# Designing a minibinder for a GNAT acetyltransferase

The target is an acetyltransferase (GNAT) family protein from Eubacteriales.

Target sequence: MNFRHKISIPIEEEAEYIGNMLLQFNLKSKPLTQEKPFISINRCIKDENGEVIGGILACMALWHTLSIDTLWVKEEFRNQGIANQLLIIVEDKAISMGCYIAYLSTYDFQAKDFYLKKGYEIFGVLEDCPKGHRLYHLCKRL

Starting binder: SRNAALQENADELMARIGYLQERLAEAKKDAGTEEGRERIVQLRMQIRQARARLRIVLFLIEENS

Predicted starting complex, target first:
Amino acid sequence: MNFRHKISIPIEEEAEYIGNMLLQFNLKSKPLTQEKPFISINRCIKDENGEVIGGILACMALWHTLSIDTLWVKEEFRNQGIANQLLIIVEDKAISMGCYIAYLSTYDFQAKDFYLKKGYEIFGVLEDCPKGHRLYHLCKRL
Amino acid sequence: SRNAALQENADELMARIGYLQERLAEAKKDAGTEEGRERIVQLRMQIRQARARLRIVLFLIEENS
């Protein structure tokens, strides 16, 4: 060991150990503020027949941070304020539970402008993810 | 209690992973279509996220034991 260290491919148990040591360091550095580490905050909207026409899937994670994982509205119901209603409901619920920041990723076409109008800011852009396209990382202080 | 909340979270994530794995098996039957291939990609991404969250919860259960 003191003479030199060898690099190798870890077996599964060694890979698990490495991951756990980083996790242990991170959690000692900033302990969780939530007793339940991942709390779903999901909402959907249905038409008169009970069919889902849109929804938002979000999670309050670790330190009262809000991850917005999915926001979708059926094509024929778009541009009617539904996405805005879903986003507001989830943001308001998250705020009531103590969330202070929301974040998400979206690709370079349509959703970026919607989030910018709702007070989200781009904090990162990954070019060529995939090739010829951009992935935007956005956040909003709640 | 903290242990009860951690176990509840692990149970929820395991149930979600199980459901997604069943949906993935179904989607693979349509792998010859573009719609089926798109569903496979989306389900794999969802499974990866749920597993990453479960790993954190299981680590916390071990730390509290």

Every structure and outcome here is a computed prediction about the interface, not a measurement.

## Step 1

Would Asn9Gln + Leu60Phe make the binder better?

Result: Probably not; it looks much worse, with no reliable predicted placement. On the binder's first helix, Asn9 touches target Lys36, Pro37 and Phe38 and hydrogen-bonds to the Phe38 backbone. Leu60, on the second helix, rests against target Leu27. Both replacements are larger, so either may overfill its site.

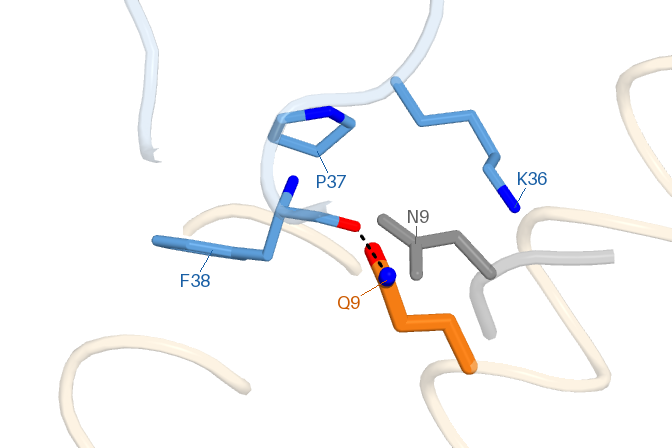
Asn9Gln beside target Lys36, Pro37 and Phe38, with the old side chain gray, the new one orange and target residues blue. Throughout, dashed lines are the polar contacts of just the one model drawn; the discussion ignores those that don't recur across predictions.

## Step 2

In which direction does Arg2Tyr push binding?

Result: Nowhere; predicted binding stays put. Arg2, at the start of the first helix, only grazes target Glu35. Tyrosine lies against that loop residue and adds a hydrogen bond involving the backbone, but the closer contact brings no clear gain. The baseline keeps Arg2.

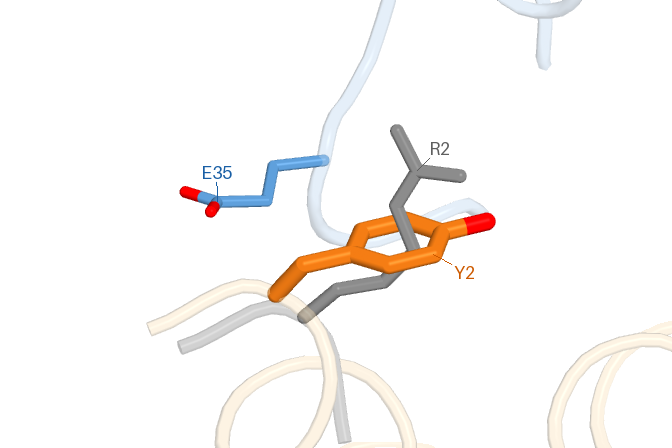
Arg2Tyr beside target Glu35.

## Step 3

Does Glu12Phe + Ile56Arg weaken or strengthen binding to the target?

Result: It weakens predicted binding sharply, leaving the complex uncertain. Binder Glu12 forms a salt bridge with target Lys36, which phenylalanine cannot do. Ile56, on the second helix, sits against target Leu23 and Phe38, an oily patch ill suited to arginine's charge. Either mismatch could be responsible.

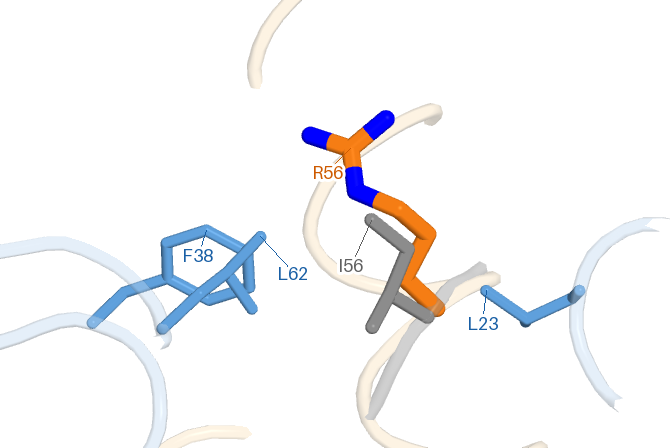
Ile56Arg, overlaid on the baseline pose, with target Leu23, Phe38 and Leu62.

## Step 4

Would you expect Arg2Asn + Arg53Phe to help this binder engage the target?

Result: No, it should greatly hinder engagement, and no dependable pose emerges. Binder Arg2 is peripheral, but Arg53 lies across target Phe38 and Cys59 and forms a salt bridge with Asp69, all on strands. Phenylalanine offers nonpolar surface without the charge, making it the likelier culprit.

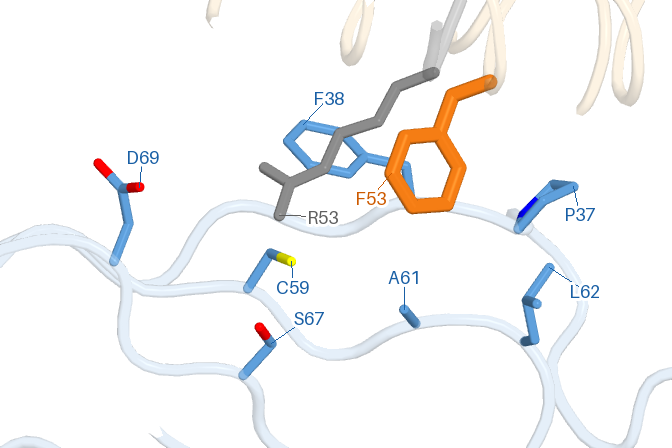
Arg53Phe among target residues including Phe38, Cys59, Ser67 and Asp69.

## Step 5

Would Ala5Ile + Arg16Trp + Val41Ile make the binder better?

Result: Probably, yes; predicted binding improves, and this becomes the baseline. Ile5 meets the same target residues as alanine, Glu35 and Lys36, perhaps covering more of them. Positions 16 and 41, on the first and second helices, make no stable target contact before or after, and binder Asn9 loses touch with target Pro37. The contacts do not reveal which replacement helps.

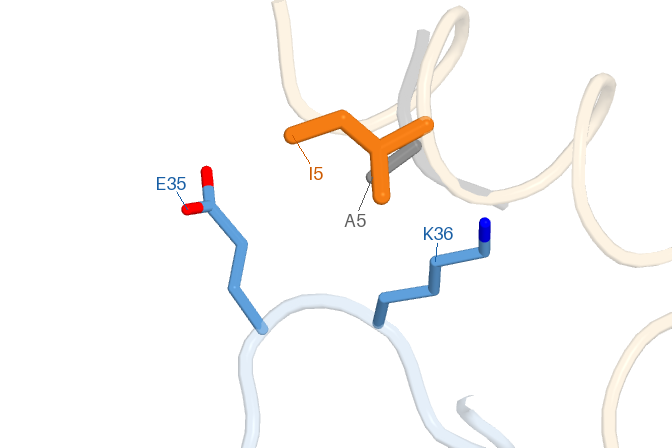
Ala5Ile beside target Glu35 and Lys36.

## Step 6

In which direction does Gln46Trp + Ile56Ser push binding?

Result: Steeply downward in the prediction, which finds no convincing fit. Gln46, on the binder's second helix, brushes target Leu57 and Thr70, where tryptophan may be too bulky. Small, polar serine also gives up Ile56's hydrophobic cover over target Leu23 and Phe38. The two effects cannot be separated.

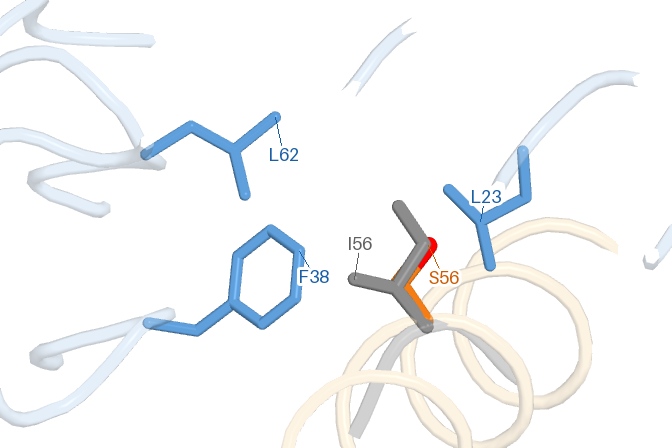
Ile56Ser, overlaid on the baseline pose, with target Leu23, Phe38 and Leu62.

## Step 7

Does Gln46Trp + Arg53Glu + Phe59Ser weaken or strengthen binding to the target?

Result: It greatly weakens predicted binding, and the binder's position is unresolved. Besides the bulk added at 46, glutamate puts a negative charge near target Asp69, replacing an arginine that pairs with it and hydrogen-bonds to target Ser67. Serine removes the binder's Phe59 ring from Asn20, Leu23, Gln24 and Leu27 on a target helix. Any of these could contribute.

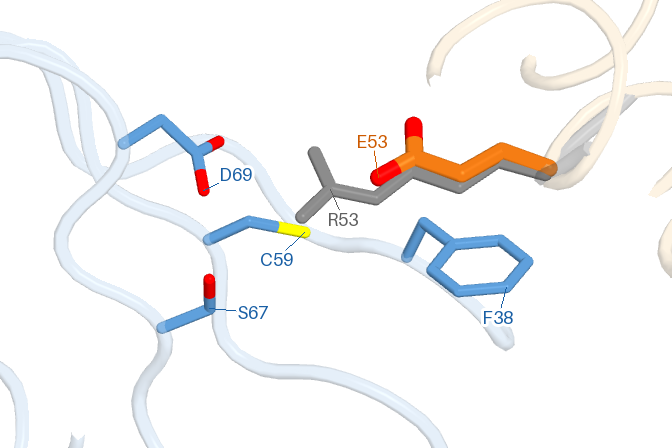
Arg53Glu, overlaid on the baseline pose, with target Phe38, Cys59, Ser67 and Asp69.

## Step 8

Would you expect Ile5Val to help this binder engage the target?

Result: No, predicted engagement seems unaffected. Valine still rests on target Glu35 and Lys36, suggesting that isoleucine's extra carbon matters little against this loop. The baseline retains Ile5.

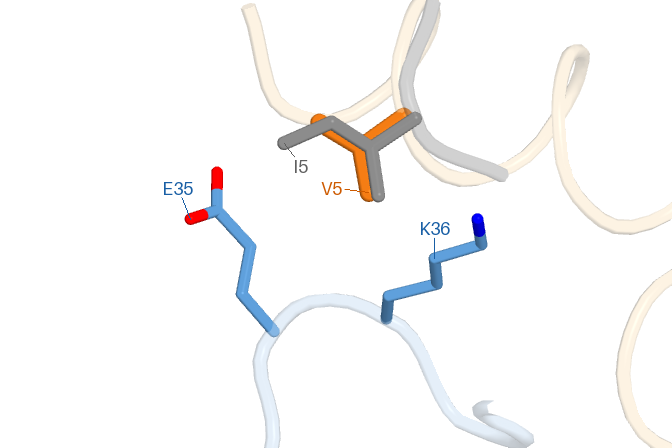
Ile5Val beside target Glu35 and Lys36.

## Step 9

Would Gln49Tyr make the binder better?

Result: Probably not; it looks far worse, with no trustworthy modelled complex. Gln49, on the binder's second helix, hydrogen-bonds to target Asp69. Tyrosine can donate a hydrogen bond too, but its large, rigid ring probably cannot fit where the flexible amide does. This replacement alone is enough to cause the drop.

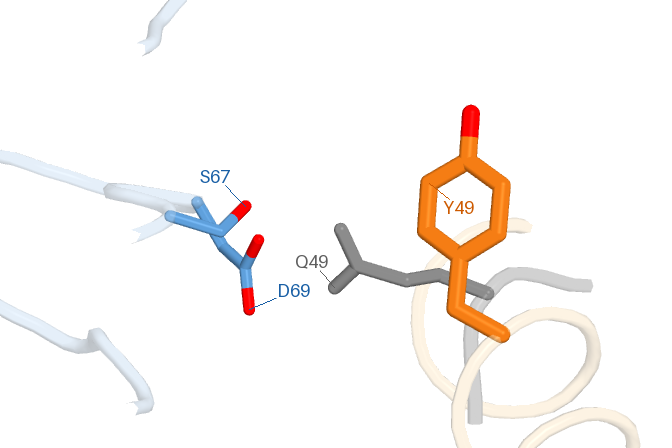
Gln49Tyr beside target Ser67 and Asp69.

## Step 10

In which direction does Glu8Ser + Leu13Val + Gln49Met push binding?

Result: Far downward, with no secure predicted pose. On the binder's first helix, Glu8 and Leu13 only skim target Lys36 and Phe38, respectively. Methionine resembles Gln49 in size but cannot donate its hydrogen bond to target Asp69. That loss is a plausible cause, though the other replacements may share the blame.

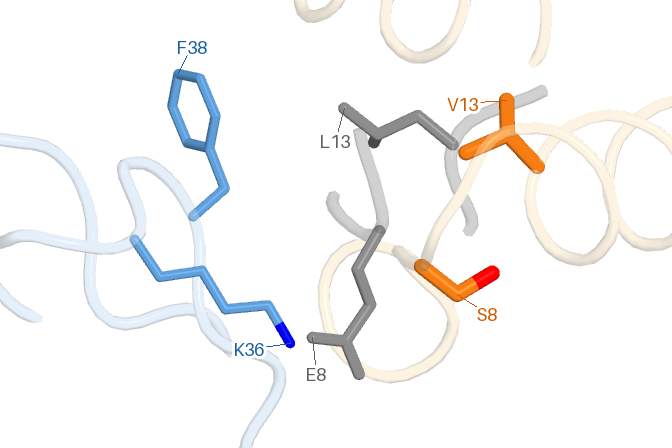
Glu8Ser and Leu13Val, overlaid on the baseline pose, with target Lys36 and Phe38.

## Step 11

Does Leu13Phe + Ile56Val + Leu60Glu weaken or strengthen binding to the target?

Result: It severely weakens predicted binding, and the docking is unreliable. Phenylalanine adds bulk near target Phe38, while valine shortens the side chain covering target Leu23 and Phe38. Binder Leu60 contacts target Leu27 and Pro37, so glutamate brings a charge to a nonpolar surface, perhaps the worst mismatch here.

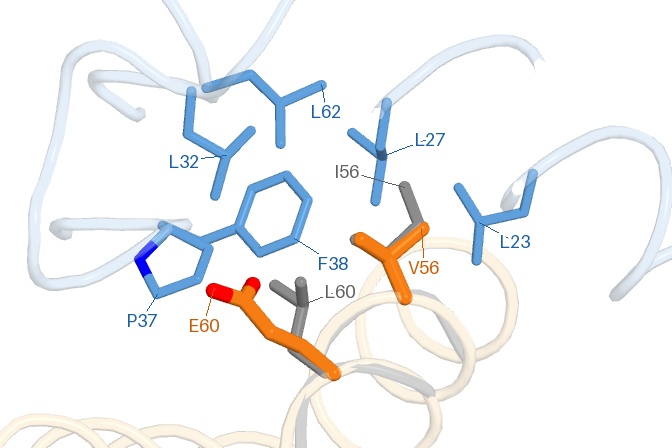
Ile56Val and Leu60Glu, overlaid on the baseline pose, with target residues including Leu23, Leu27, Pro37 and Phe38.

## Step 12

Would you expect Asn9Ala + Glu12Gln + Arg53Leu to help this binder engage the target?

Result: No, it should hinder engagement badly; the binder finds no clear placement. Alanine lacks Asn9's amide for bonding to the target's Phe38 backbone, glutamine lacks Glu12's charge for target Lys36, and leucine cannot reproduce Arg53's bonds to target Ser67 and Asp69. The binder probably depends on at least some of these polar links.

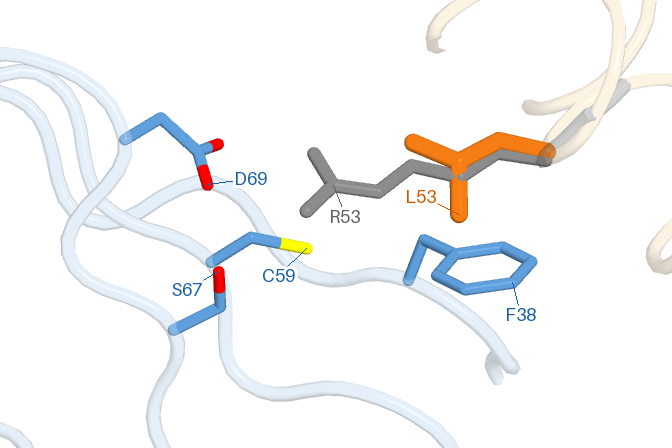
Arg53Leu, overlaid on the baseline pose, with target Phe38, Cys59, Ser67 and Asp69.

## Step 13

Would Ile5His + Arg53Ile + Ile56Val make the binder better?

Result: Probably not; it looks much worse, and the predicted arrangement is doubtful. Histidine puts a polar ring against target Glu35 and Lys36, and valine trims the hydrophobic contact at 56. Isoleucine at 53 cannot pair with target Asp69. Every variant so far lacking Arg53 fares badly, though each carries other replacements.

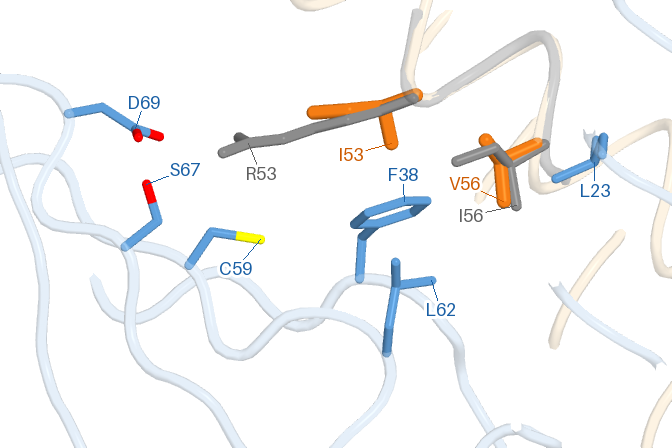
Arg53Ile and Ile56Val, overlaid on the baseline pose, with target residues including Leu23, Phe38, Ser67 and Asp69.

## Step 14

In which direction does Arg2Tyr + Glu62Lys push binding?

Result: Upward in the prediction, giving a new baseline. Neither old side chain holds a stable target contact. Now Tyr2 rests on target Glu35, and Lys62, near the binder's C-terminus, grazes target Asn20. Binder Trp16 and Met45 also reach target Leu57 and Tyr107, respectively, hinting at a small shift in seating. Arg2Tyr alone was neutral on an earlier baseline, so the gain may come from Lys62 or from the combination.

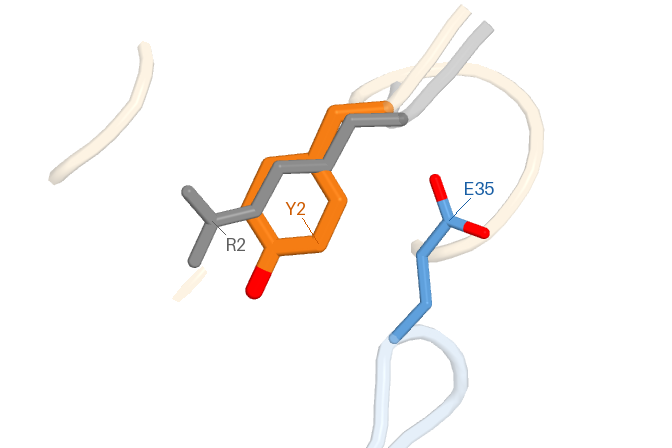
Arg2Tyr beside target Glu35.

## Step 15

Does Met45Lys weaken or strengthen binding to the target?

Result: It strengthens predicted binding and is carried into the baseline. Met45, on the binder's second helix, leans on target Tyr107. Lysine instead hydrogen-bonds to both the backbone and the side chain of target Ser105. Its flexible reach and terminal amino group appear to use polar partners that methionine leaves unengaged.

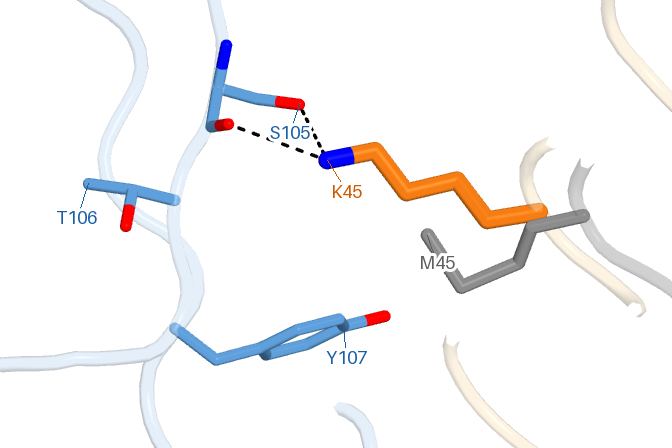
Met45Lys beside target Ser105, Thr106 and Tyr107.

## Step 16

Would you expect Gln42Thr + Ile56Met + Phe59Trp to help this binder engage the target?

Result: No, it should hinder engagement considerably, with no credible pose. Binder Gln42 only brushes target Asp69 and Thr70. Ile56 fits against target Leu23, Phe38 and Leu62, while Phe59 lies along the target helix from Asn20 to Leu27. Methionine and tryptophan remain hydrophobic, so shape may matter at these sites, although threonine's part is unknown.

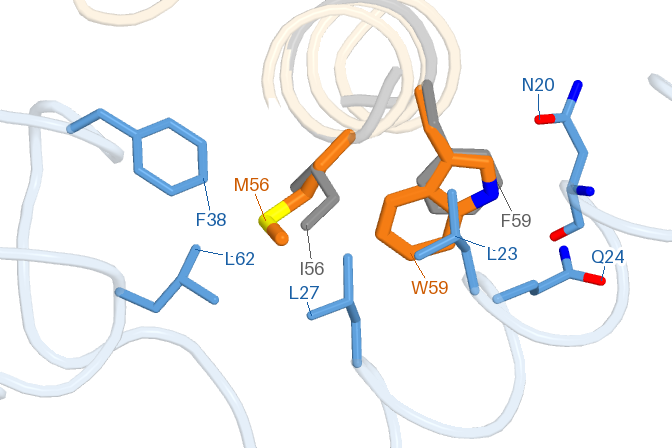
Phe59Trp and Ile56Met, overlaid on the baseline pose, with target residues including Leu23, Leu27, Phe38 and Leu62.

## Step 17

Would Glu8Ser make the binder better?

Result: Probably not; predicted binding looks unchanged. Serine gives up binder Glu8's faint contact with target Lys36 at no evident cost, perhaps because Glu12 already supplies a salt bridge. This suggests that the drop in step 10 owes more to Leu13Val, Gln49Met or both. The baseline keeps Glu8.

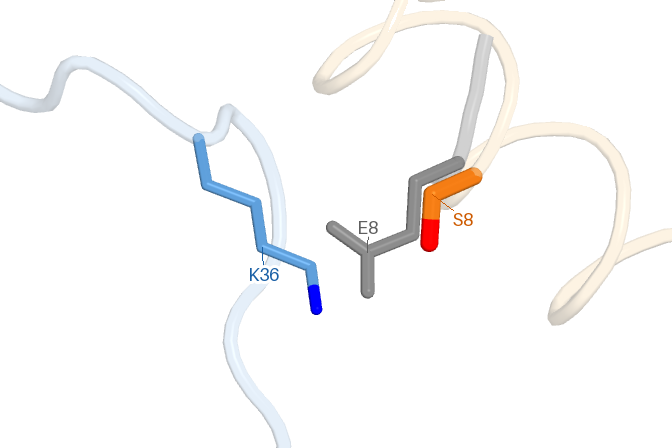
Glu8Ser beside target Lys36.

## The best design

The baseline from step 15 is best overall, with a confidently modelled interface and far better predicted binding than the start. It carries Arg2Tyr + Ala5Ile + Arg16Trp + Val41Ile + Met45Lys + Glu62Lys.

Final binder: SYNAILQENADELMAWIGYLQERLAEAKKDAGTEEGRERIIQLRKQIRQARARLRIVLFLIKENS

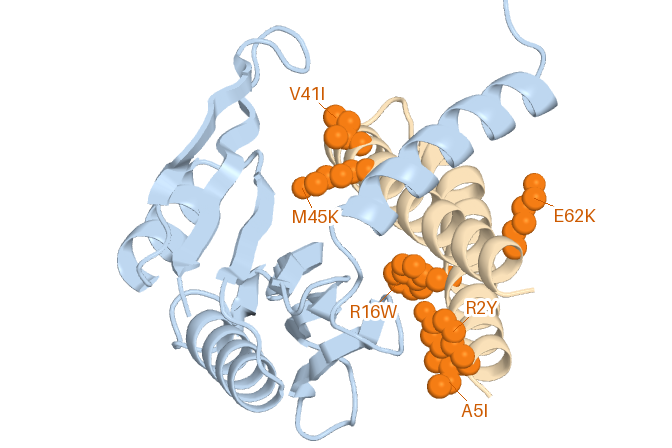
The whole final complex, with the target pale blue, the binder pale orange and side chains that differ from the start as orange spheres.

## What this target wants

The predictions favor a hydrophobic core of binder Ile56, Val57, Phe59 and Leu60 against target Leu23, Leu27, Pro37, Phe38 and Leu62. Beside it, they favor a long, positive Arg53 and a hydrogen-bonding Gln49 facing target Asp69. On the first helix, Asn9's small amide suits the target's Phe38 backbone, and acidic Glu12 suits target Lys36.

Predicted gains come around this core, most clearly from Lys45 bonding to target Ser105. Binder Tyr2, Trp16 and Ile41 add packing against target Glu35, Leu57 and Tyr107, respectively, though none is shown to help alone. Position 5 accepts isoleucine or valine, and position 8 tolerates serine.

The predictions argue against tyrosine at 49. From combined replacements, and so less certainly, they also argue against removing the polar links at 9, 12, 49 and 53, putting charged or small polar residues in the hydrophobic core, or reshaping its side chains.